# Sequence changes in a nanobody designed against a Streptomyces acyl-CoA dehydrogenase family protein

The target is an acyl-CoA dehydrogenase family protein from Streptomyces.

Target sequence: MDFAFGEEDEAFRTEARSWLAGHAGSGWERRAWERVLGKAGWIGLGWGEGGYGNRTATLTQQVVWAEEYARSGAPPRSGHIGEKLLAPTLLAHGSAEQKARFLPPIASGEELWSQ

Starting nanobody (VHH), numbered sequentially along the chain: EVQLLESGGGLVQAGDSLRLSCAASGRTSNILSMGWFRQAPGKEREFVAAIIWSVGKAYYADSVKGRFTISRDNAKNTVYLQMNSLKPEDTAIYYCAARGPRGPFRVMSEESYAYWGQGTQVTVSS

Co-folded model of the target and the binder:
Amino acid sequence: MDFAFGEEDEAFRTEARSWLAGHAGSGWERRAWERVLGKAGWIGLGWGEGGYGNRTATLTQQVVWAEEYARSGAPPRSGHIGEKLLAPTLLAHGSAEQKARFLPPIASGEELWSQ
Amino acid sequence: EVQLLESGGGLVQAGDSLRLSCAASGRTSNILSMGWFRQAPGKEREFVAAIIWSVGKAYYADSVKGRFTISRDNAKNTVYLQMNSLKPEDTAIYYCAARGPRGPFRVMSEESYAYWGQGTQVTVSS
């Protein structure tokens, strides 16, 4: 079988839900929240490649993360242009030097690429 | 670096119980789960049980459900595997393993586990 939420996906949900419950209710300023997310490895789950401070996740796990994030009361994301637009472009087309320079600050939540 | 130290293995009769312990030391603050894998002679290493550290939720291989119980002691960074109703098929080297924040999120797969103990032998005679 090539899909459906299985026991591993529910384990991932349990970890995500627990982490969000422990962190999301603290009234974070939006830039500080991005750093909290990045330090825990949650930025860049969908990059398909690790090593920049990000974790990697399957597509199903990315869906689980989005669901748990939406229900958690966490602040709206403010780094999604860097994570969802710039980083994939760099991963597909960037030199090793460009990736090494630009991906880690996006993964850590230290650089936001929108206002 | 995380170091893992197993203890509690040995030789027992079918139907007996054993309790394994695994103490973690070093940089333990980032352990996301701990678990047990086993390798019988001539076989690949297989998942036995794991526990998600933050919530204490346990997962088991089908072959051990109802017989084995994994538990944790957060203060000692230690996991335990209580093995009841042991069968000769449970004979294996049992490895403690710990999953950190950088690997895949697959709690029951050895590829997600970055840190491994040396293993402890469990032998169940008929």

All structures and binding effects described here are inferred by computation and have not been measured.

1. Pro101His, in nanobody CDR3, comes out about level with the starting design in the prediction. Pro101 makes a backbone hydrogen bond to target Arg55, whereas histidine only grazes target Lys39, Ala40 and Arg55. Losing the bond has little apparent cost here, and the starting design remains the current lead.

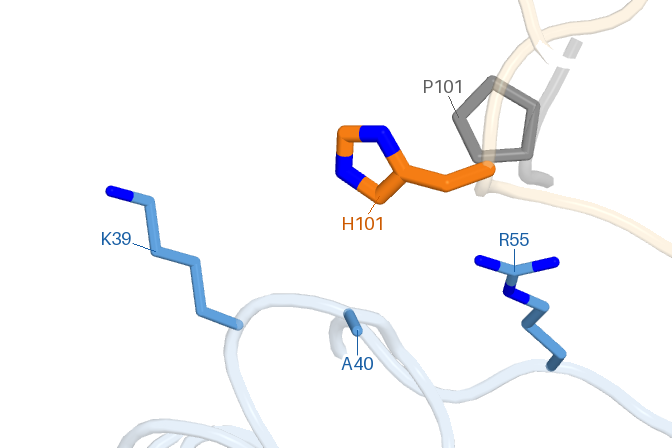
Pro101His near target Lys39, Ala40 and Arg55, with the old side chain in gray, the new one in orange and target residues in blue. The close-ups each come from a single predicted structure, whose polar contacts are dashed; the text goes by what most predictions agree on, which may be fewer bonds.

2. Arg106Tyr, also in CDR3, is disfavored by the calculation. Arg106 has only marginal contact with target Glu8, and the mutant cannot be placed reliably on the target. A positive charge may be useful near this acidic residue, although so faint a contact does not establish the cause.

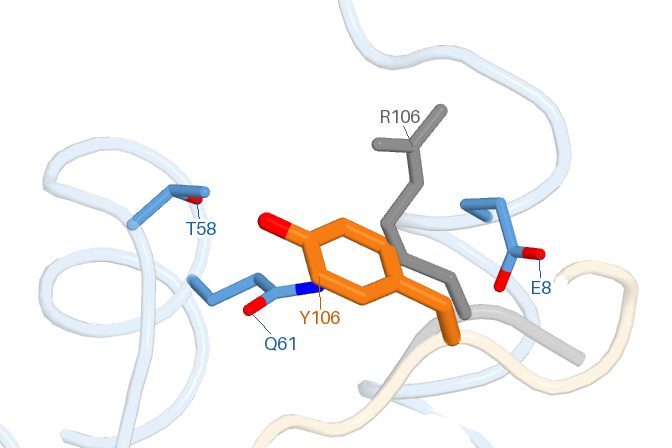
Arg106Tyr with target Glu8, Thr58 and Gln61.

3. Val55Leu, in CDR2, comes out far behind the current lead. Valine lies at the edge of the interface, just reaching Thr14 and Ser18 on a target helix, and the leucine mutant has no dependable binding geometry. A longer side chain may fit here less readily than compact, β-branched valine.

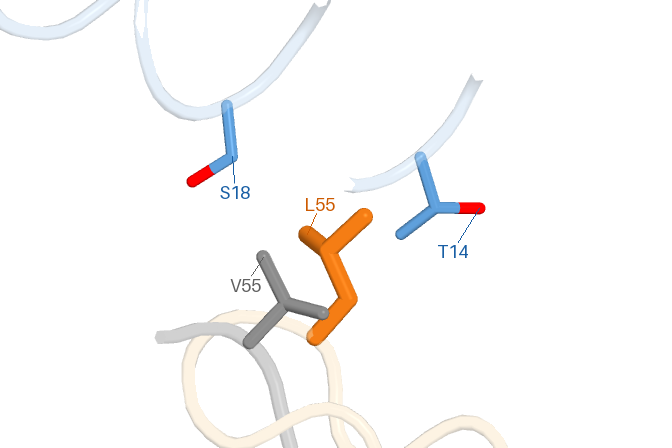
Val55Leu beside target Thr14 and Ser18.

4. Phe105Ala, in CDR3, is favored by the calculation and becomes the current lead. Phenylalanine rests against target Phe12, Trp42 and Arg55. Alanine gives up Trp42 but keeps the other contacts and the backbone hydrogen bond to target Gln61, and it adds a main-chain hydrogen bond with target Thr56. Nearby, nanobody Arg102 settles against target Gly53, and nanobody Gly103 pairs its backbone with that of target Asn54. Removing the ring probably lets CDR3 lie closer along this target loop.

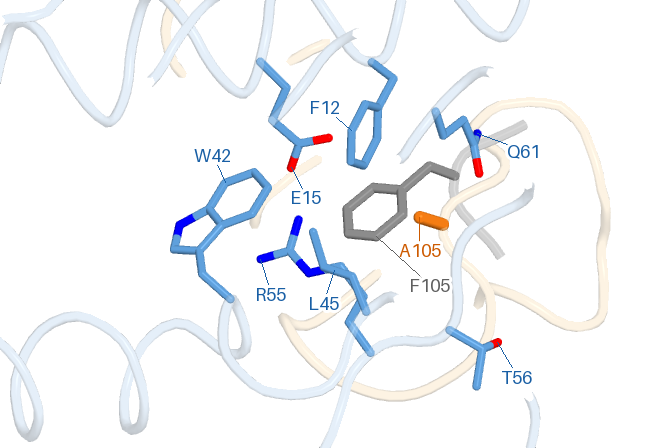
Phe105Ala among target Phe12, Trp42, Arg55, Thr56 and Gln61.

5. Ser54Asp, in CDR2, is about equal to the current lead by the score and is not retained. The serine hydrogen bond to target Ser18 gives way to a glancing contact, which suggests that this bond contributes little to predicted binding.

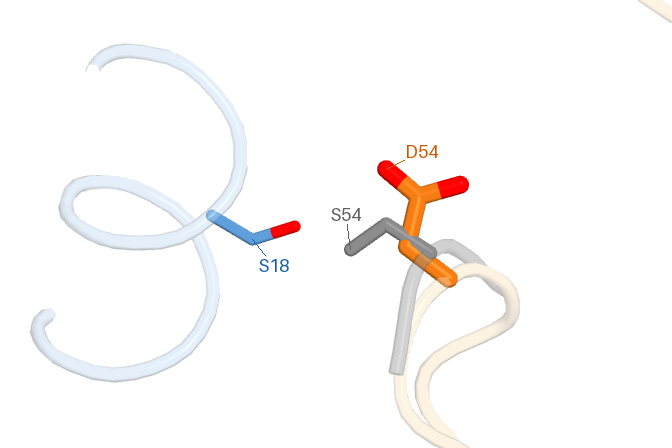
Ser54Asp beside target Ser18.

6. Glu110Gln, in CDR3, is neither favored nor disfavored, and the current lead stands. Neither residue makes lasting contact with the target, consistent with the charge at this position mattering little.

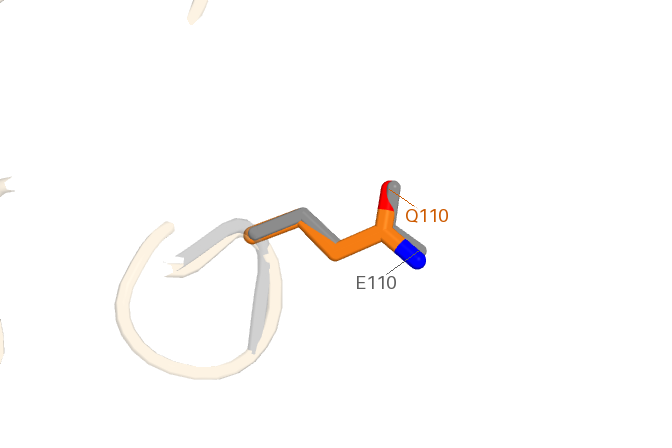
Glu110Gln, with no target residue close enough to be drawn.

7. Val55Gln is inferior to the current lead by the score. In the lead, valine lies against target Thr14. Glutamine reaches both Thr14 and Ser18, and nanobody Arg102 gains a contact with target Asn54, so the contacts do not explain the decline. Together with Val55Leu, the result suggests a preference for a short, β-branched side chain.

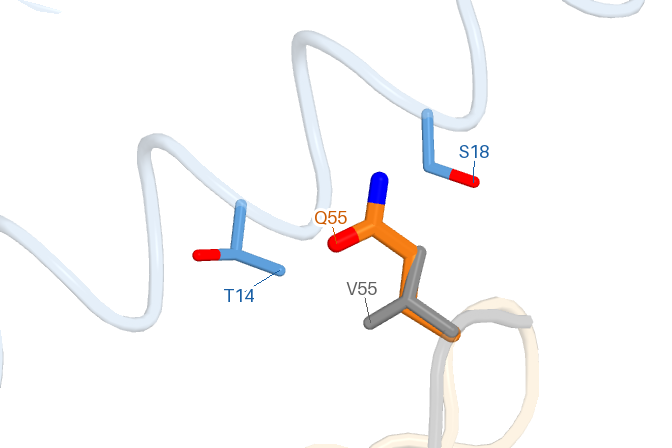
Val55Gln beside target Thr14 and Ser18.

8. Leu32Ile/Tyr59Asp/Arg102Ile, with a change in each CDR, is strongly disfavored and yields no reliable model of the complex. In the lead, Leu32 grazes target Glu15 and Arg55, Tyr59 covers target Glu7 and Ala11, and Arg102 hydrogen-bonds to the backbone of target Gly53. Ile102 cannot make a side-chain hydrogen bond, and Asp59 would replace an aromatic surface with a negative charge near Glu7. Either could contribute, but the changes are not separated.

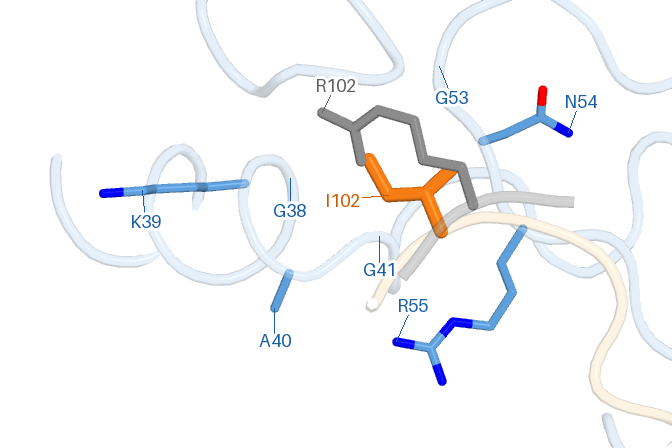
Arg102Ile laid onto the earlier design's pose, near target Gly41, Gly53 and Asn54.

9. Tyr59Gly/Pro101Arg/Pro104Ala falls far behind in the prediction, and its position on the target is uncertain. Glycine removes the ring that covers target Glu7 and Ala11. In the lead, Pro101 makes a backbone hydrogen bond to target Arg55, and Pro104 skims target Thr56. Replacing both prolines may loosen CDR3, and Arg101 may be repelled by target Lys39 and Arg55, though no single cause is isolated.

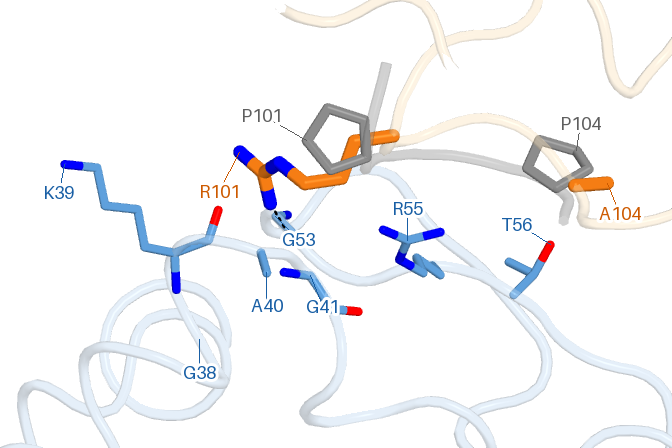
Pro101Arg/Pro104Ala with target Lys39, Ala40, Arg55 and Thr56.

10. Leu32Glu/Arg102Phe/Met108Phe comes out ahead and becomes the current lead, with Ala105 carried along. Where Leu32 makes only faint contact, Glu32 forms a salt bridge with target Arg55, despite the nearby like charge of target Glu15. Phe102 gives up the arginine hydrogen bond but spreads over target Gly41, Gly53 and Asn54, where the glycines plausibly leave the backbone accessible to a flat ring. Phe108 keeps the methionine's contacts with target Glu7 and Glu8, including the backbone hydrogen bond to Glu8, and extends to Ala11. Elsewhere in the nanobody, Tyr59 gains a hydrogen bond to target Thr14, Lys65 gains a salt bridge with target Glu7, and Ile52 loses contact with target Ala11. The improvement can be credited only to the combination.

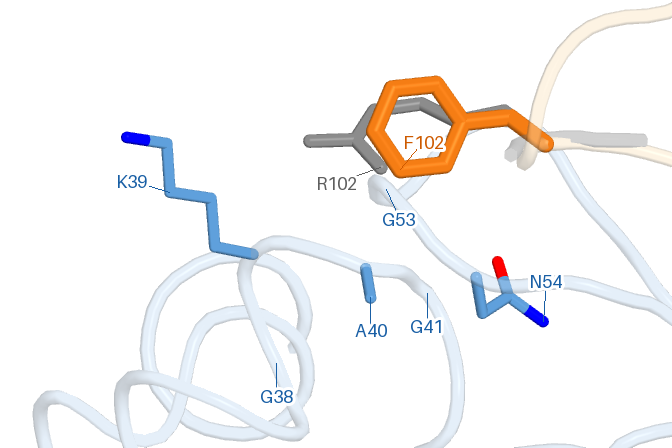
Arg102Phe near target Gly41, Gly53 and Asn54.

11. Lys57Tyr/Gly103Tyr/Val107Asn is far inferior by the score, with no trustworthy placement on the target. In the lead, Lys57 scarcely reaches target Thr14, but Gly103 makes main-chain hydrogen bonds with target Asn54 and Thr56. Val107 sits against target Ala11 and makes a backbone hydrogen bond to target Glu8. Tyr103 may crowd the paired backbones, and polar Asn107 may suit the alanine methyl group poorly, but their shares of the loss are unknown.

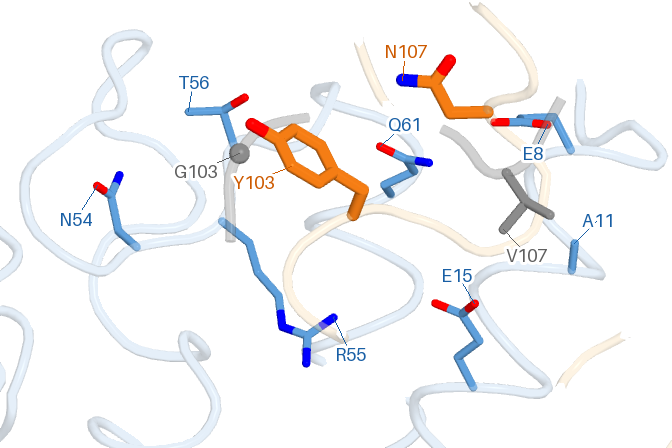
Gly103Tyr/Val107Asn laid onto the earlier design's pose, with target Glu8, Ala11, Asn54 and Thr56.

12. Val55Leu/Phe102Thr/Gly103Thr is heavily disfavored, and the calculation settles on no convincing complex. Thr102 removes the ring lying over target Gly41, Gly53 and Asn54, while Thr103 adds a branched side chain where the backbone meets target Asn54 and Thr56. Because Val55Leu alone is strongly disfavored in mutant 3, the loss need not come from either threonine.

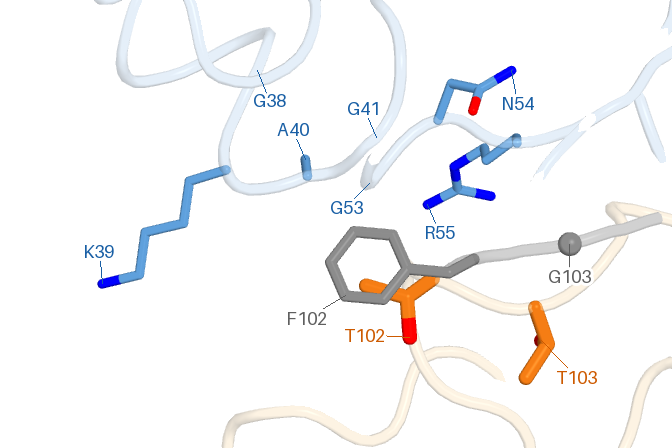
Phe102Thr/Gly103Thr with target Gly41, Gly53, Asn54 and Arg55.

13. Ser54Asn/Phe102Gly/Ala105Phe comes out far behind the current lead. Asn54 in the nanobody lacks the serine's hydrogen bond to target Ser18, and Gly102 exchanges the ring's contacts for a slight touch on target Arg55. Phe105 meets target Ala11, Phe12 and Glu15 and keeps the backbone bond to target Gln61, but loses the one with target Thr56. The nanobody also loses the links from Pro101 to target Arg55, Ile52 to target Glu15 and Lys65 to target Glu7, although Glu32 and Val55 gain contact with target Glu15 and Thr14, respectively. CDR3 appears to disengage from the target loop, in keeping with the preference for alanine in mutant 4.

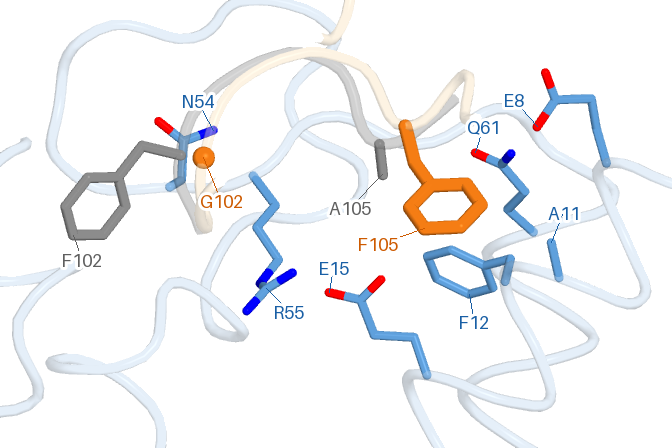
Phe102Gly/Ala105Phe with target Ala11, Phe12, Glu15, Arg55 and Gln61.

14. Glu32Asn/Phe102Gly/Ala105Phe is strongly disfavored by the calculation, which leaves its binding geometry unresolved. Neutral Asn32 cannot reproduce the salt bridge with target Arg55. The other changes again remove the ring over target Gly41 and Gly53 and restore bulk beside target Phe12. Their presence in both this mutant and mutant 13 points to the pair as a likely liability, while the cost of Asn32 remains unknown.

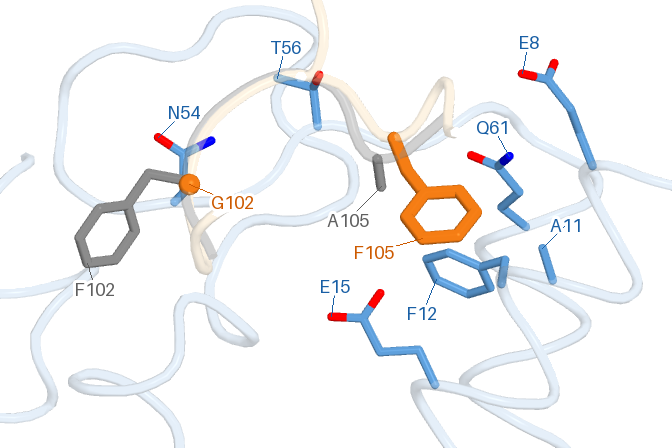
Phe102Gly/Ala105Phe with target Phe12, Asn54, Thr56 and Gln61.

15. Ser33Gln/Ser54Thr/Tyr59Leu is much inferior to the current lead by the score. Gln33, in CDR1, loses a faint contact with target Glu15, and Thr54 does not keep the hydrogen bond to target Ser18. Leu59 touches target Glu7 and Ala11 but has no hydroxyl to bond with Thr14. Nanobody Ile52 shifts from target Thr14 and Glu15 to Ala11, Val107 leaves target Ala11, and Val55 gains target Thr14. Together, the changes seem to seat the nanobody less well on the helix.

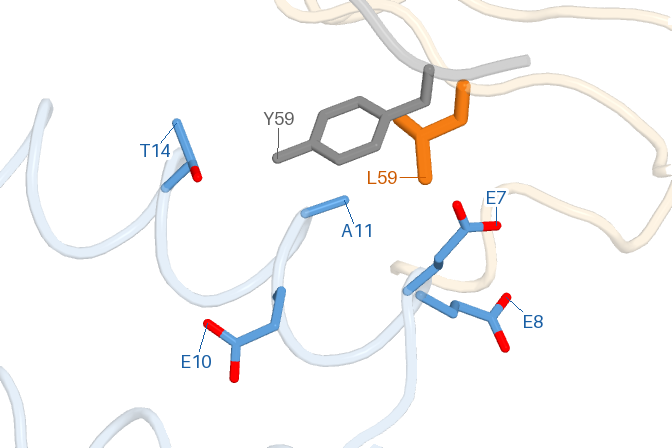
Tyr59Leu near target Glu7, Ala11 and Thr14.

16. Ile52Asn, in CDR2, falls far behind in the prediction. Isoleucine rests on target Thr14 and Glu15, whereas asparagine only brushes Glu15. The effect spreads: nanobody Tyr59 loses its hydrogen bond to target Thr14, and both Val107 and Phe108 lose contact with target Ala11. This single change suggests that a hydrophobic side chain at position 52 supports the whole cluster against the helix.

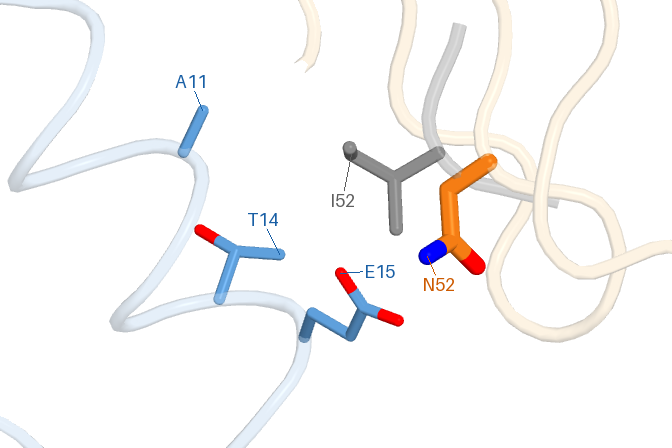
Ile52Asn with target Ala11, Thr14 and Glu15.

17. Tyr59Trp/Val107Ile/Ser112Gly is superior by the score and becomes the current lead. Trp59 trades the tyrosine hydrogen bond for contact across target Glu7, Ala11 and Thr14, which lie on successive helical turns. Ile107 preserves the contact with target Ala11 and the backbone bond to target Glu8, and nanobody Ile52 regains Ala11. Position 112 has no persistent target contact before or after. Broader coverage of the helix by the indole is a plausible explanation, although none of these changes is tested alone.

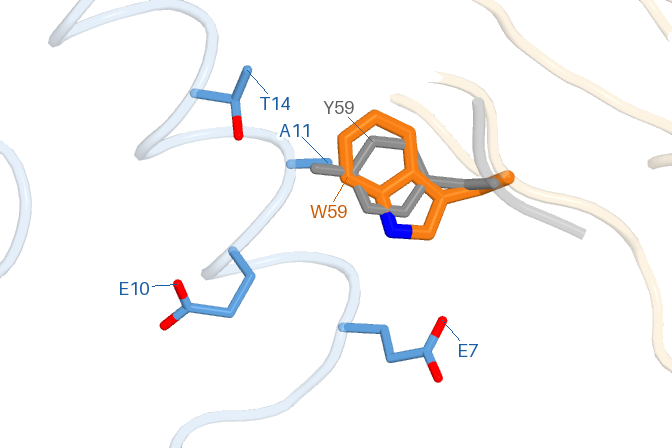
Tyr59Trp with target Glu7, Glu10, Ala11 and Thr14.

18. Ile52Glu/Pro101Glu/Ile107Lys is strongly disfavored and cannot be positioned with confidence, so the current lead stands. In the lead, Ile52 covers target Ala11, Thr14 and Glu15, and Ile107 also meets Ala11. Pro101 rests against target Ala40 and makes its backbone bond to target Arg55. Placing charges in these largely nonpolar contacts is probably costly, and Glu52 would also lie near target Glu15. This agrees with Ile52Asn without isolating any one change.

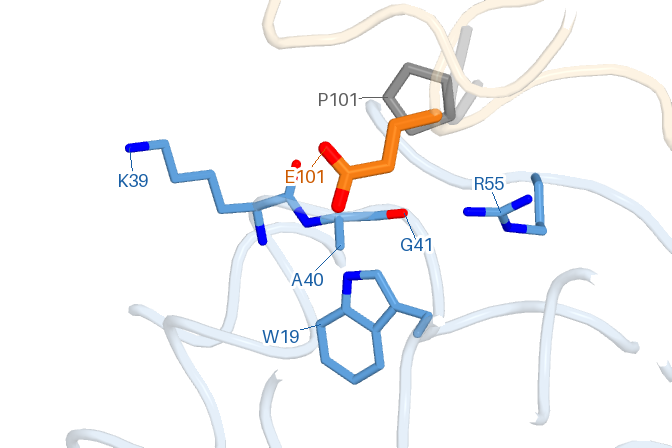
Pro101Glu laid onto the earlier design's pose, near target Lys39, Ala40 and Arg55.

The best design overall is mutant 17, which carries Leu32Glu/Tyr59Trp/Arg102Phe/Phe105Ala/Val107Ile/Met108Phe/Ser112Gly. It comes out far ahead of the starting design in the prediction, and its interface is modelled with moderate confidence.

Final nanobody sequence: EVQLLESGGGLVQAGDSLRLSCAASGRTSNIESMGWFRQAPGKEREFVAAIIWSVGKAWYADSVKGRFTISRDNAKNTVYLQMNSLKPEDTAIYYCAARGPFGPARIFSEEGYAYWGQGTQVTVSS

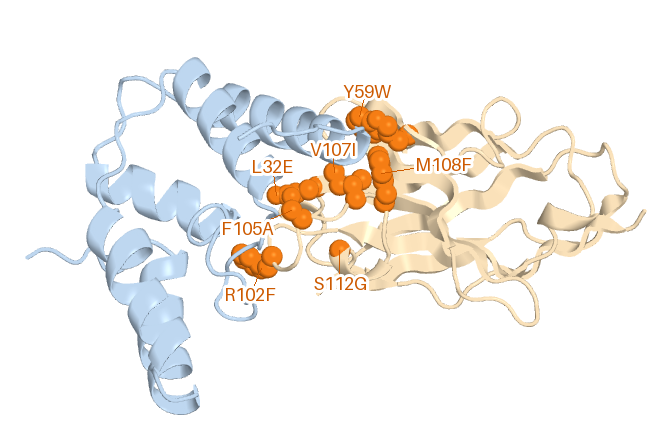
The whole final complex, with the target in pale blue, the nanobody in pale orange and side chains that differ from the start as orange spheres.

The predictions favor a binder that engages both the target helix from Glu7 to Ser18 and the target loop from Gly53 to Thr56. Although the helix is acidic, its face around Ala11 is best covered by hydrophobic and aromatic side chains: nanobody Ile52, Trp59, Ile107 and Phe108, of which only Ile52 is supported by a single change. The backbone at positions 107 and 108 bonds to target Glu8, and salt bridges join nanobody Arg99 to target Glu15 and nanobody Glu32 to target Arg55.

Along the loop, the predictions favor small residues that allow backbone pairing, most clearly nanobody Ala105 and probably Gly103. An aromatic ring at nanobody position 102, over target Gly41 and Gly53, is also favored, on the evidence of combined changes. The particular changes tested alone at nanobody positions 54, 101 and 110 make little difference. The calculations argue against a bulky ring at 105, a polar or charged residue at 52, longer replacements for Val55, and tyrosine in place of Arg106. Less directly, they also argue against removing the aromatic ring at 59, adding a side chain at 103 or making position 107 polar.